The binder, a nanobody, covered a helical face of a PH domain-containing protein from Kaistia. Small and hydrophobic side chains lined the middle of that face, with two arginines to one side and acidic residues around the rim.

Target: MDVLELLGALHNALQAGASVDDTESWMQAFGAIRREIEADPKSDKYDIETLDVLAGKLATLIAELEAGRPEPDFKPARTWVAALGAAVHRRRS

Starting nanobody: DVQLQESGGGLVQAGGSLRLSCAASGSIAKFLFMGWWRQAPGKEREFVARIDVNGNTKLADSVKGRFTISIDSAENTLALQMNRLKPEDTAVYYCFANLDDEYWGQGTQVTVSS

Predicted complex (target, then binder):
Amino acid sequence: MDVLELLGALHNALQAGASVDDTESWMQAFGAIRREIEADPKSDKYDIETLDVLAGKLATLIAELEAGRPEPDFKPARTWVAALGAAVHRRRS
Amino acid sequence: DVQLQESGGGLVQAGGSLRLSCAASGSIAKFLFMGWWRQAPGKEREFVARIDVNGNTKLADSVKGRFTISIDSAENTLALQMNRLKPEDTAVYYCFANLDDEYWGQGTQVTVSS
Repeated sequence: MDVLELLGALHNALQAGASVDDTESWMQAFGAIRREIEADPKSDKYDIETLDVLAGKLATLIAELEAGRPEPDFKPARTWVAALGAAVHRRRS
Repeated sequence: DVQLQESGGGLVQAGGSLRLSCAASGSIAKFLFMGWWRQAPGKEREFVARIDVNGNTKLADSVKGRFTISIDSAENTLALQMNRLKPEDTAVYYCFANLDDEYWGQGTQVTVSS
């Protein structure tokens, strides 16, 4: 699957109403995205650093869901998925 | 591909301590999660402890206050300090990491005798 399709799918999955049961698929999607970006010779330092920030935001969100926080904050992870998608798109243009 | 190798298992008397180590063949600086699971004979693998990329830890209720998980980034290793061991802690302990995929070690036997 193309990395932009993976990013789009992950962005759509990171919404209110998601539960702790969804987190395994998020971790798998993130792993696939990282693998594709690290394998792409066009990837640069910004792409790698953005992956690292996204990992932290995703880990925080997963921890909130596991703790049963009543209003988990999906925005940081969603924002960084979108930022990575924009960066990948610009590189390919 | 990352390879994980556990060490530090063995036979110990109840009330004793062990320190498990997990060495990684690739950098662990970019993991999402790393941790330890264990499996006793005839049972399913069960969660023991994990640490996330932000440094936050989670431990199973059965090991809280007795086990401590840590990362030594200079040595590229994950550690599990196990204190006040009980016979119920007897199991094969597996290191795992979530990086660009899920990786598991081969396991190390911990046997706690009464």

Numbering ran sequentially along each chain rather than following an antibody scheme. All structures, and all calls on whether binding rose, fell or held, were computed rather than measured.

At the start, the binder's CDR1 laid K30 against target R34 and D52, while L32 and F33 between them covered target M27, A55, A59 and I62. In CDR2, the binder's own D52 rested on target A59, N54 hydrogen-bonded to G56 and T60, and R50 and K58 paired with E66. In CDR3, D100 and D101 met target R35, and E102 sat near the like-charged E24. Each trial was built on the incumbent, the best design up to that point, and only improvements were carried forward.

## Trial 1: N98F

Judged against the starting design, N98F conferred a large predicted improvement in binding. The CDR3 asparagine had only grazed target M27, whereas phenylalanine lay across M27, Q28 and G31. Glycine leaves a helix surface open, and the ring probably gained by covering that spot along with the greasy methionine. Binder L99 also picked up a backbone hydrogen bond to target R34, while L32 lost touch with M27. This variant became the incumbent.

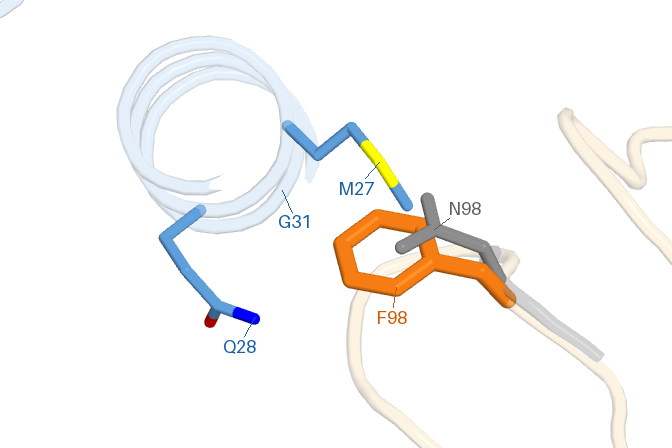
N98F beside target M27, Q28 and G31, with the old side chain gray, the new one orange and target residues blue. Dashes in these pictures mark polar contacts in a single prediction; the description keeps to bonds found in a majority of the models.

## Trial 2: V53G

For V53G, the computed verdict was strongly detrimental. This CDR2 valine had made only light contact with target A55, G56 and A59, yet the glycine variant could not be placed reliably on the target. Such light contacts hardly explained the loss. Glycine may have loosened a loop that the branched valine had kept in shape.

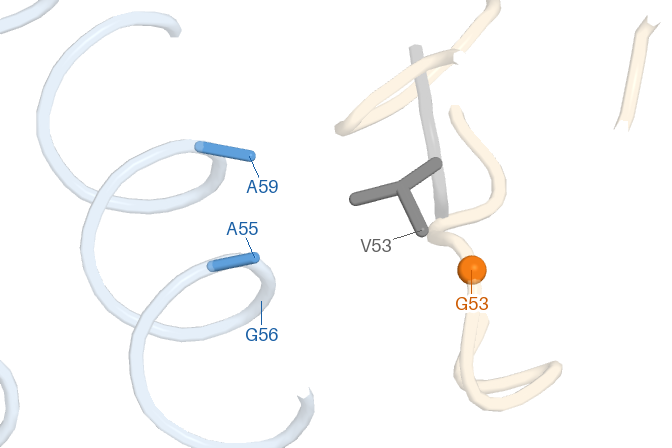
V53G with target A55, G56 and A59.

## Trial 3: K30R/K58R

According to the structural model, K30R/K58R increased binding. In CDR1, R30 kept the lysine's backbone hydrogen bond to target R34 and its salt bridge to target D52, and added a bridge to E38, although it also came close to R34's positive charge. In CDR2, R58 kept the bridge to target E66 and lay more closely against it. Binder E102 gained a hydrogen bond to target Q28.

Arginine's broad charged group is well suited to spanning two carboxylates, but the swaps came together, so neither could claim the gain alone. Both entered the incumbent.

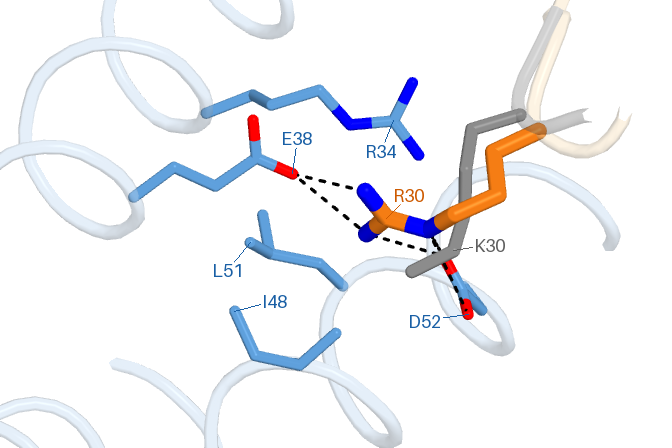
K30R with target R34, E38, I48, L51 and D52.

## Trial 4: D100T

The binder with D100T was expected to bind less tightly than the incumbent. Threonine kept this CDR3 position's contacts with target R34 and R35, including the backbone hydrogen bond to R35, and also reached G31. Binder E102 lost its bond to target Q28. Removing a negative charge beside two arginines may have been the cost, though the aspartate had shown no salt bridge in this design.

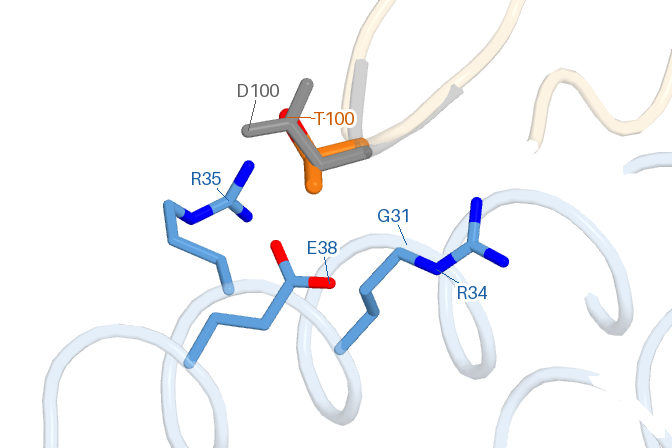
D100T with target G31, R34, R35 and E38.

## Trial 5: N54S/F98W

Compared with the incumbent, N54S/F98W brought a steep fall in predicted binding, and no trustworthy complex emerged. Binder N54 had hydrogen-bonded to target T60 and the G56 backbone, and F98 had covered M27, Q28 and G31. Serine might have been too short for those bonds, or tryptophan too large for that patch. The pair could not separate these explanations.

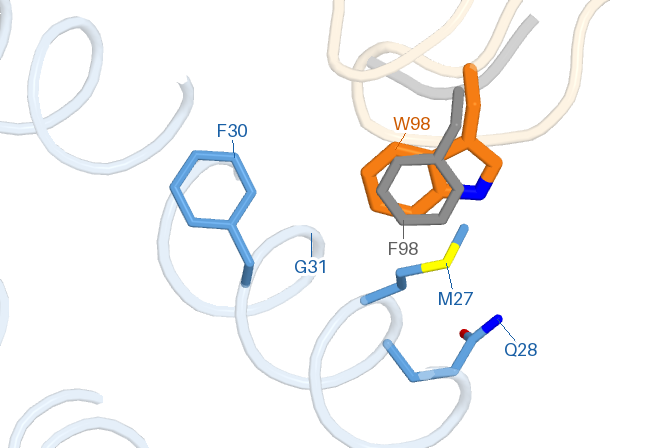
F98W with target M27, Q28, F30 and G31.

## Trial 6: L32Y

The prediction for L32Y came back severely detrimental. The CDR1 leucine had nestled against target A55 and A59, and with tyrosine there the binding orientation became uncertain. Two alanines make a close, nonpolar seat, which probably had no room for a rigid ring tipped with a hydroxyl.

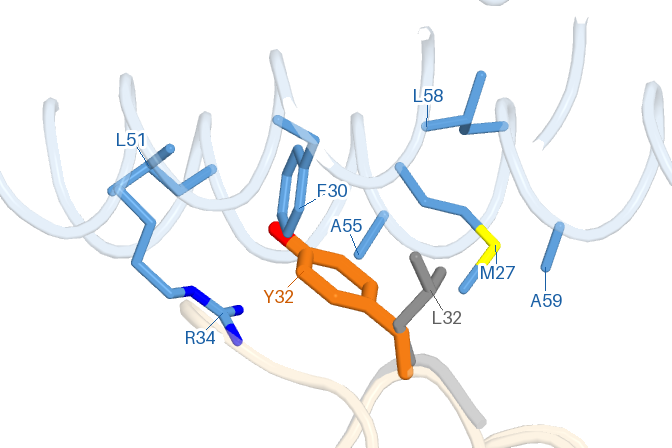
L32Y laid onto the earlier design's pose, with target M27, F30, R34, L51, A55, L58 and A59.

## Trial 7: N54D/D101M

In the model, N54D/D101M sharply decreased binding. Binder D54 still touched target G56 and hydrogen-bonded to T60, but the bond to the G56 backbone was gone. That fitted the chemistry, since aspartate lacks the amide hydrogens that asparagine can donate to a carbonyl. In CDR3, M101 merely brushed target R35, where aspartate had formed a salt bridge, and E102 lost its bond to Q28. Either swap, or both, could have caused the drop.

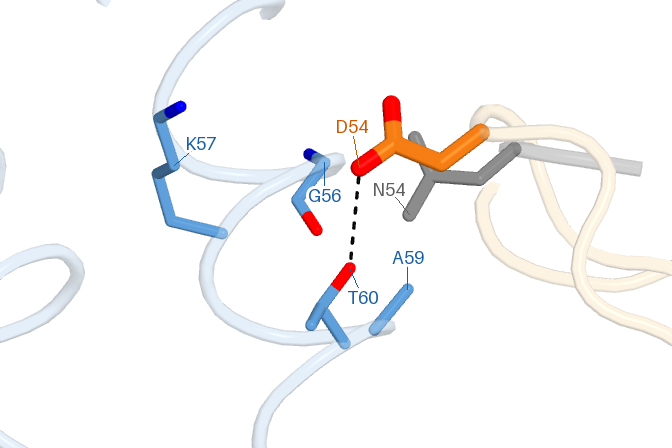
N54D with target G56, K57, A59 and T60.

## Trial 8: N56V

With N56V, the binder was predicted to hold the target about as well as the incumbent did. Neither residue at this CDR2 position made a lasting contact, so the swap had little to act on. The salt bridge from binder D101 to target R35 dropped out without evident cost, suggesting that it was not essential. The incumbent stayed.

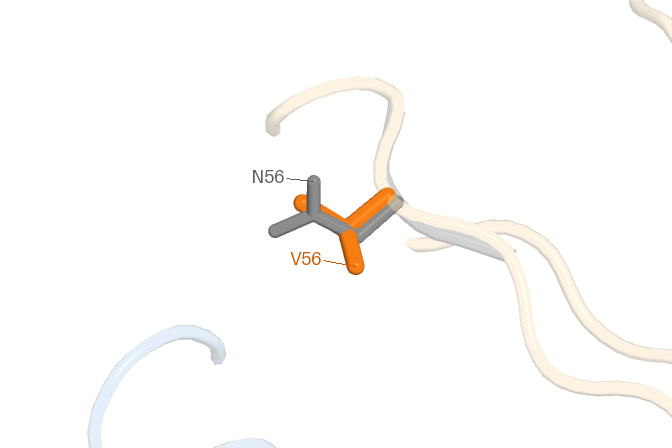
N56V, with no target residue close enough to be drawn.

## Trial 9: N54T

Set against the incumbent, N54T diminished predicted binding. Threonine leaned on target G56 but made neither of the asparagine's hydrogen bonds, to the G56 backbone or to T60. Its hydroxyl sits closer to the main chain than asparagine's amide and probably could not reach them. As a lone swap, this gave direct support to N54 that the paired trials could not.

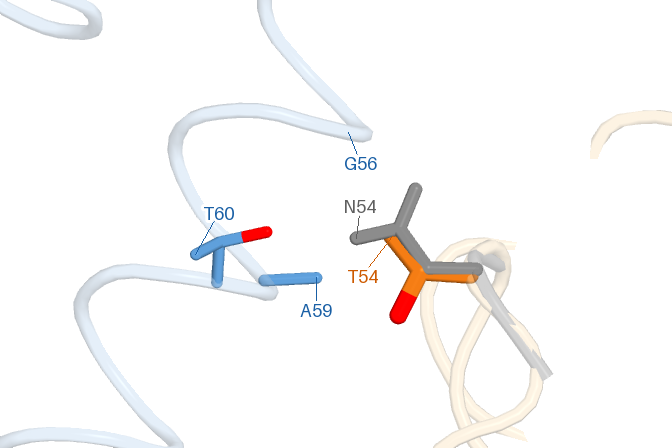
N54T with target G56, A59 and T60.

## Trial 10: L99P

L99P drew a computed verdict of heavily detrimental, and the model no longer settled on a dependable arrangement. The CDR3 leucine had reached target R34 through a backbone hydrogen bond. Proline has no amide hydrogen and restricts the main chain, so it may have broken that bond or bent the loop carrying F98 and D100.

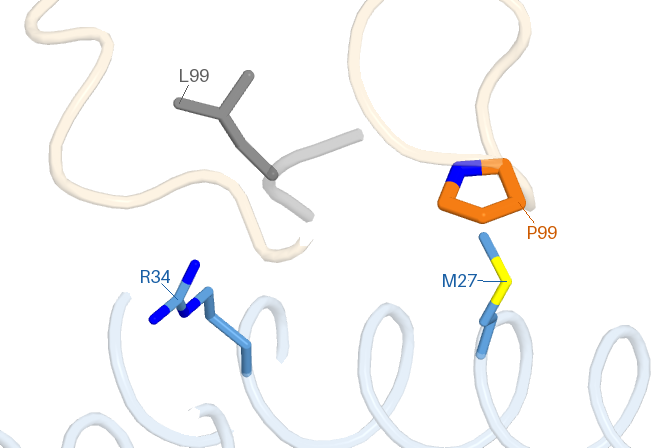
L99P laid onto the earlier design's pose, with target M27 and R34.

## Trial 11: L99Y

By the model's account, L99Y increased binding. Tyrosine preserved the backbone bond to target R34, laid its side chain against R34 and E38, and hydrogen-bonded to E38. An aromatic ring can lie along an arginine while its hydroxyl reaches a carboxylate, which probably suited this charged edge better than leucine did. Binder D100 gained contact with target G31, and E102 lost its bond to Q28, evidently an affordable loss. Y99 joined the incumbent.

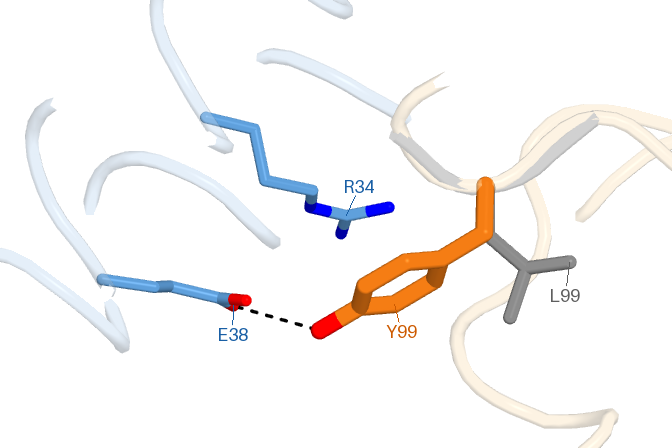
L99Y with target R34 and E38.

## Trial 12: R30Y

The R30Y binder was expected to bind more weakly than the incumbent. Tyrosine kept the backbone bond to target R34 and touched target D52, but the salt bridges to E38 and D52 were gone. Binder D100 now sat near the like-charged E38, while L32 regained M27. Pairing with the two acids apparently mattered more than escaping the positive charge of R34.

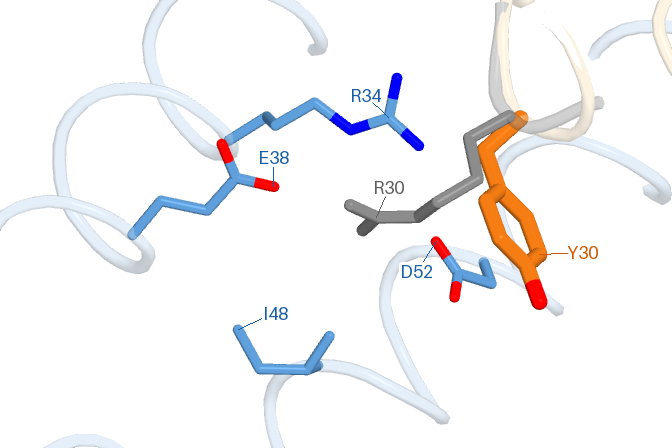
R30Y with target R34, E38, I48 and D52.

## Trial 13: F31M

Relative to the incumbent, F31M made no real difference to predicted binding. Although it sat between two CDR1 contact residues, neither phenylalanine nor methionine engaged the target consistently. One hydrophobic side chain seemed to serve as well as the other, and F31 stayed.

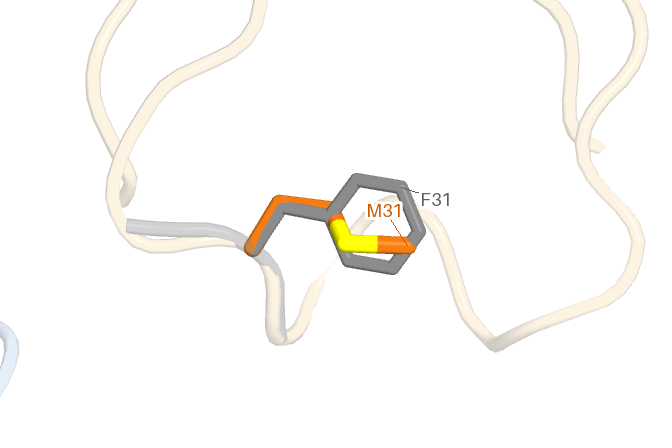
F31M, with no target residue near enough to be shown.

## Trial 14: F33M/D100T

For F33M/D100T, the computed verdict was inconsequential. In CDR1, methionine kept target M27 but lost I62. In CDR3, T100 still lay against target R34 and R35 and hydrogen-bonded to R35, but gave up G31 and the salt bridge that D100 had by then formed with R35. Binder D101 also lost its bridge to R35, while D1 gained one and L32 picked up M27.

D100T alone had lowered predicted binding in an earlier background. The new contacts, F33M or the presence of Y99 may have offset that, but the trial could not tell which. Neither swap was kept.

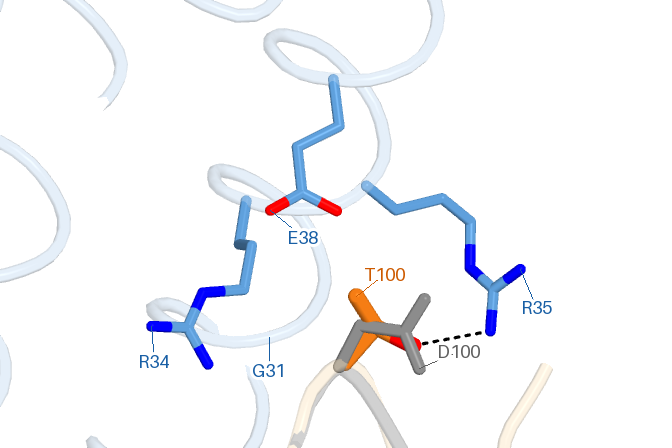
D100T with target G31, R34, R35 and E38.

## Trial 15: L32A/V53Y

According to the model, L32A/V53Y greatly decreased binding, leaving no credible docked structure. Both binder residues had faced target A55 and A59, with V53 also skimming G56. Alanine could have left a gap and tyrosine could have collided with the helix. Shrinking one while enlarging the other did not balance out, though the blame could not be divided.

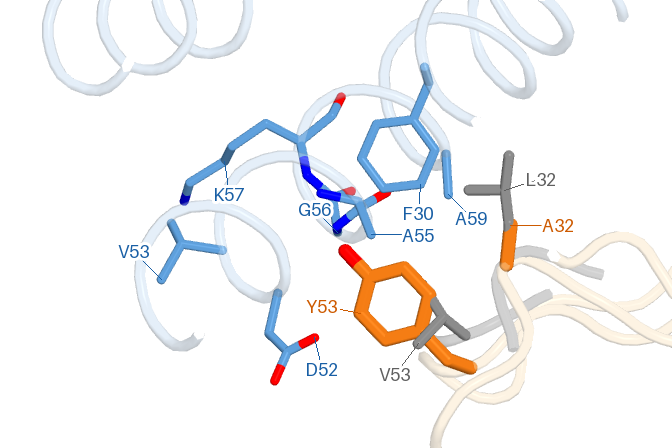
L32A/V53Y laid onto the earlier design's pose, with the target's F30, D52, V53, A55, G56, K57 and A59.

## Trial 16: D101P

With D101P, the binder was expected to bind far more weakly than the incumbent, and its position on the target was left in doubt. The aspartate had formed a salt bridge with target R35, but that bridge had vanished in other variants at little cost. Distortion of the CDR3 backbone by proline therefore seemed a likelier cause than the lost charge alone.

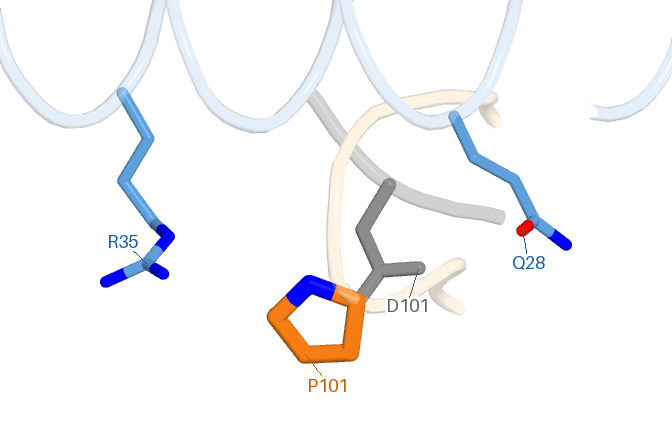
D101P with target Q28 and R35.

## Trial 17: V53S

Judged against the incumbent, V53S conferred diminished binding in the prediction. Serine grazed target A55, G56 and A59 just as valine had, and the only contact lost was the bridge from binder D101 to R35, so the contacts explained little. Together with the larger drop for glycine, the result suggested that valine's compact, nonpolar bulk supported the loop or its fit against the helix.

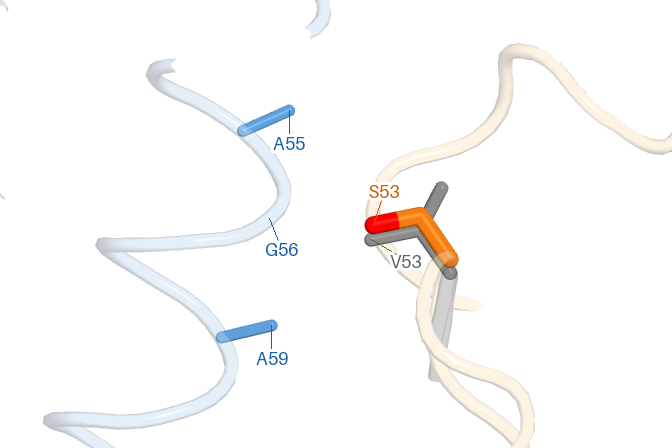
V53S with target A55, G56 and A59.

## Trial 18: R58S

The modelled verdict on R58S was neutral. Serine gave up the salt bridge to target E66 and made no regular contact in its place, and binder D101 lost its bridge to R35. Binder R50 also paired with E66, which may have made a second positive charge redundant. That hinted that K30R had been the more useful half of the third trial, without proving it. R58 was retained.

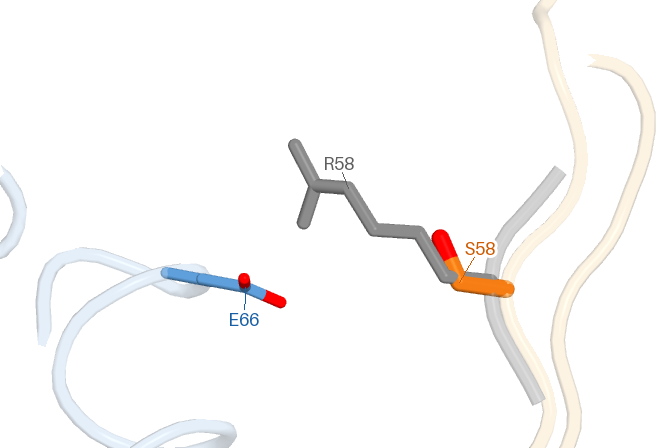
R58S with target E66.

## Trial 19: L32Y/D101G

In the structural model, L32Y/D101G decreased binding drastically, and no convincing complex formed. The swaps replaced the leucine seated on target A55 and A59 and the aspartate paired with R35. L32Y had already produced such a drop by itself, so it could account for this one, and the effect of D101G remained unknown.

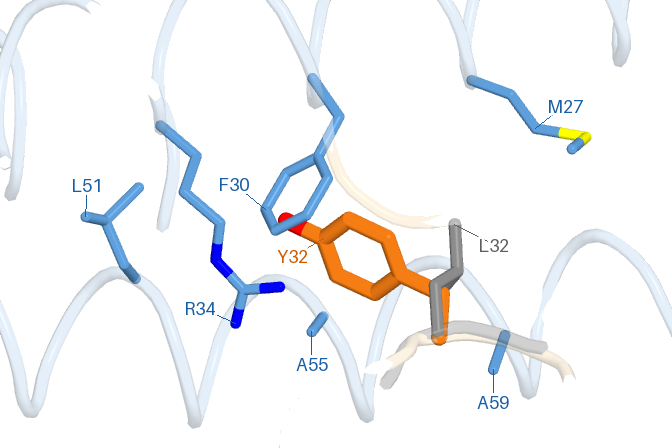
L32Y laid onto the earlier design's pose, with target M27, F30, R34, L51, A55 and A59.

## What the predictions favored

The best design was the incumbent from trial 11, carrying K30R/K58R/N98F/L99Y. It had a confidently modelled interface and was predicted to bind far better than the start.

Final nanobody: DVQLQESGGGLVQAGGSLRLSCAASGSIARFLFMGWWRQAPGKEREFVARIDVNGNTRLADSVKGRFTISIDSAENTLALQMNRLKPEDTAVYYCFAFYDDEYWGQGTQVTVSS

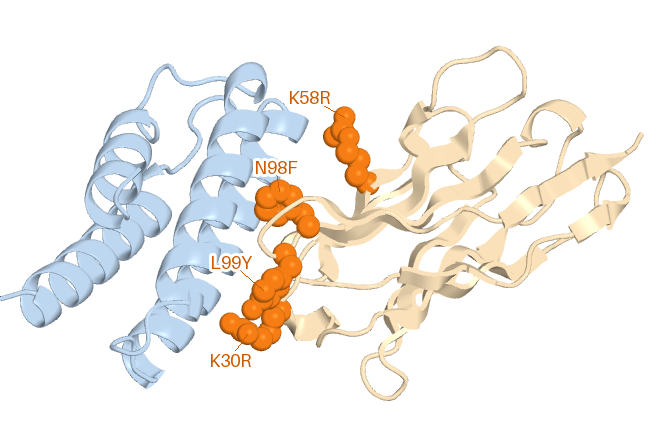
The whole final complex, with the target pale blue, the binder pale orange and the side chains that differ from the start as orange spheres.

On the nonpolar middle of the site, the predictions favored closely fitted hydrophobic residues: binder F98 over target M27, Q28 and G31, and binder L32 and V53 facing A55 and A59. Binder F33 covered M27 and I62, though methionine was tolerated there as part of a pair.

Around that center, they favored matched polar groups. Binder position 30 did best with arginine bridging target E38 and D52, position 99 with tyrosine against R34 and E38, and position 54 with asparagine bonding to G56 and T60. Aspartates at binder 100 and 101 complemented target R35, although their individual salt bridges appeared dispensable. Binder R50 paired with target E66 but was never varied, and positions 31, 56 and 58 each accepted the lone swap tried against the incumbent.

The predictions argued against proline at binder 99 or 101, tyrosine at 30 or 32, glycine or serine at 53, and giving up the amide at 54.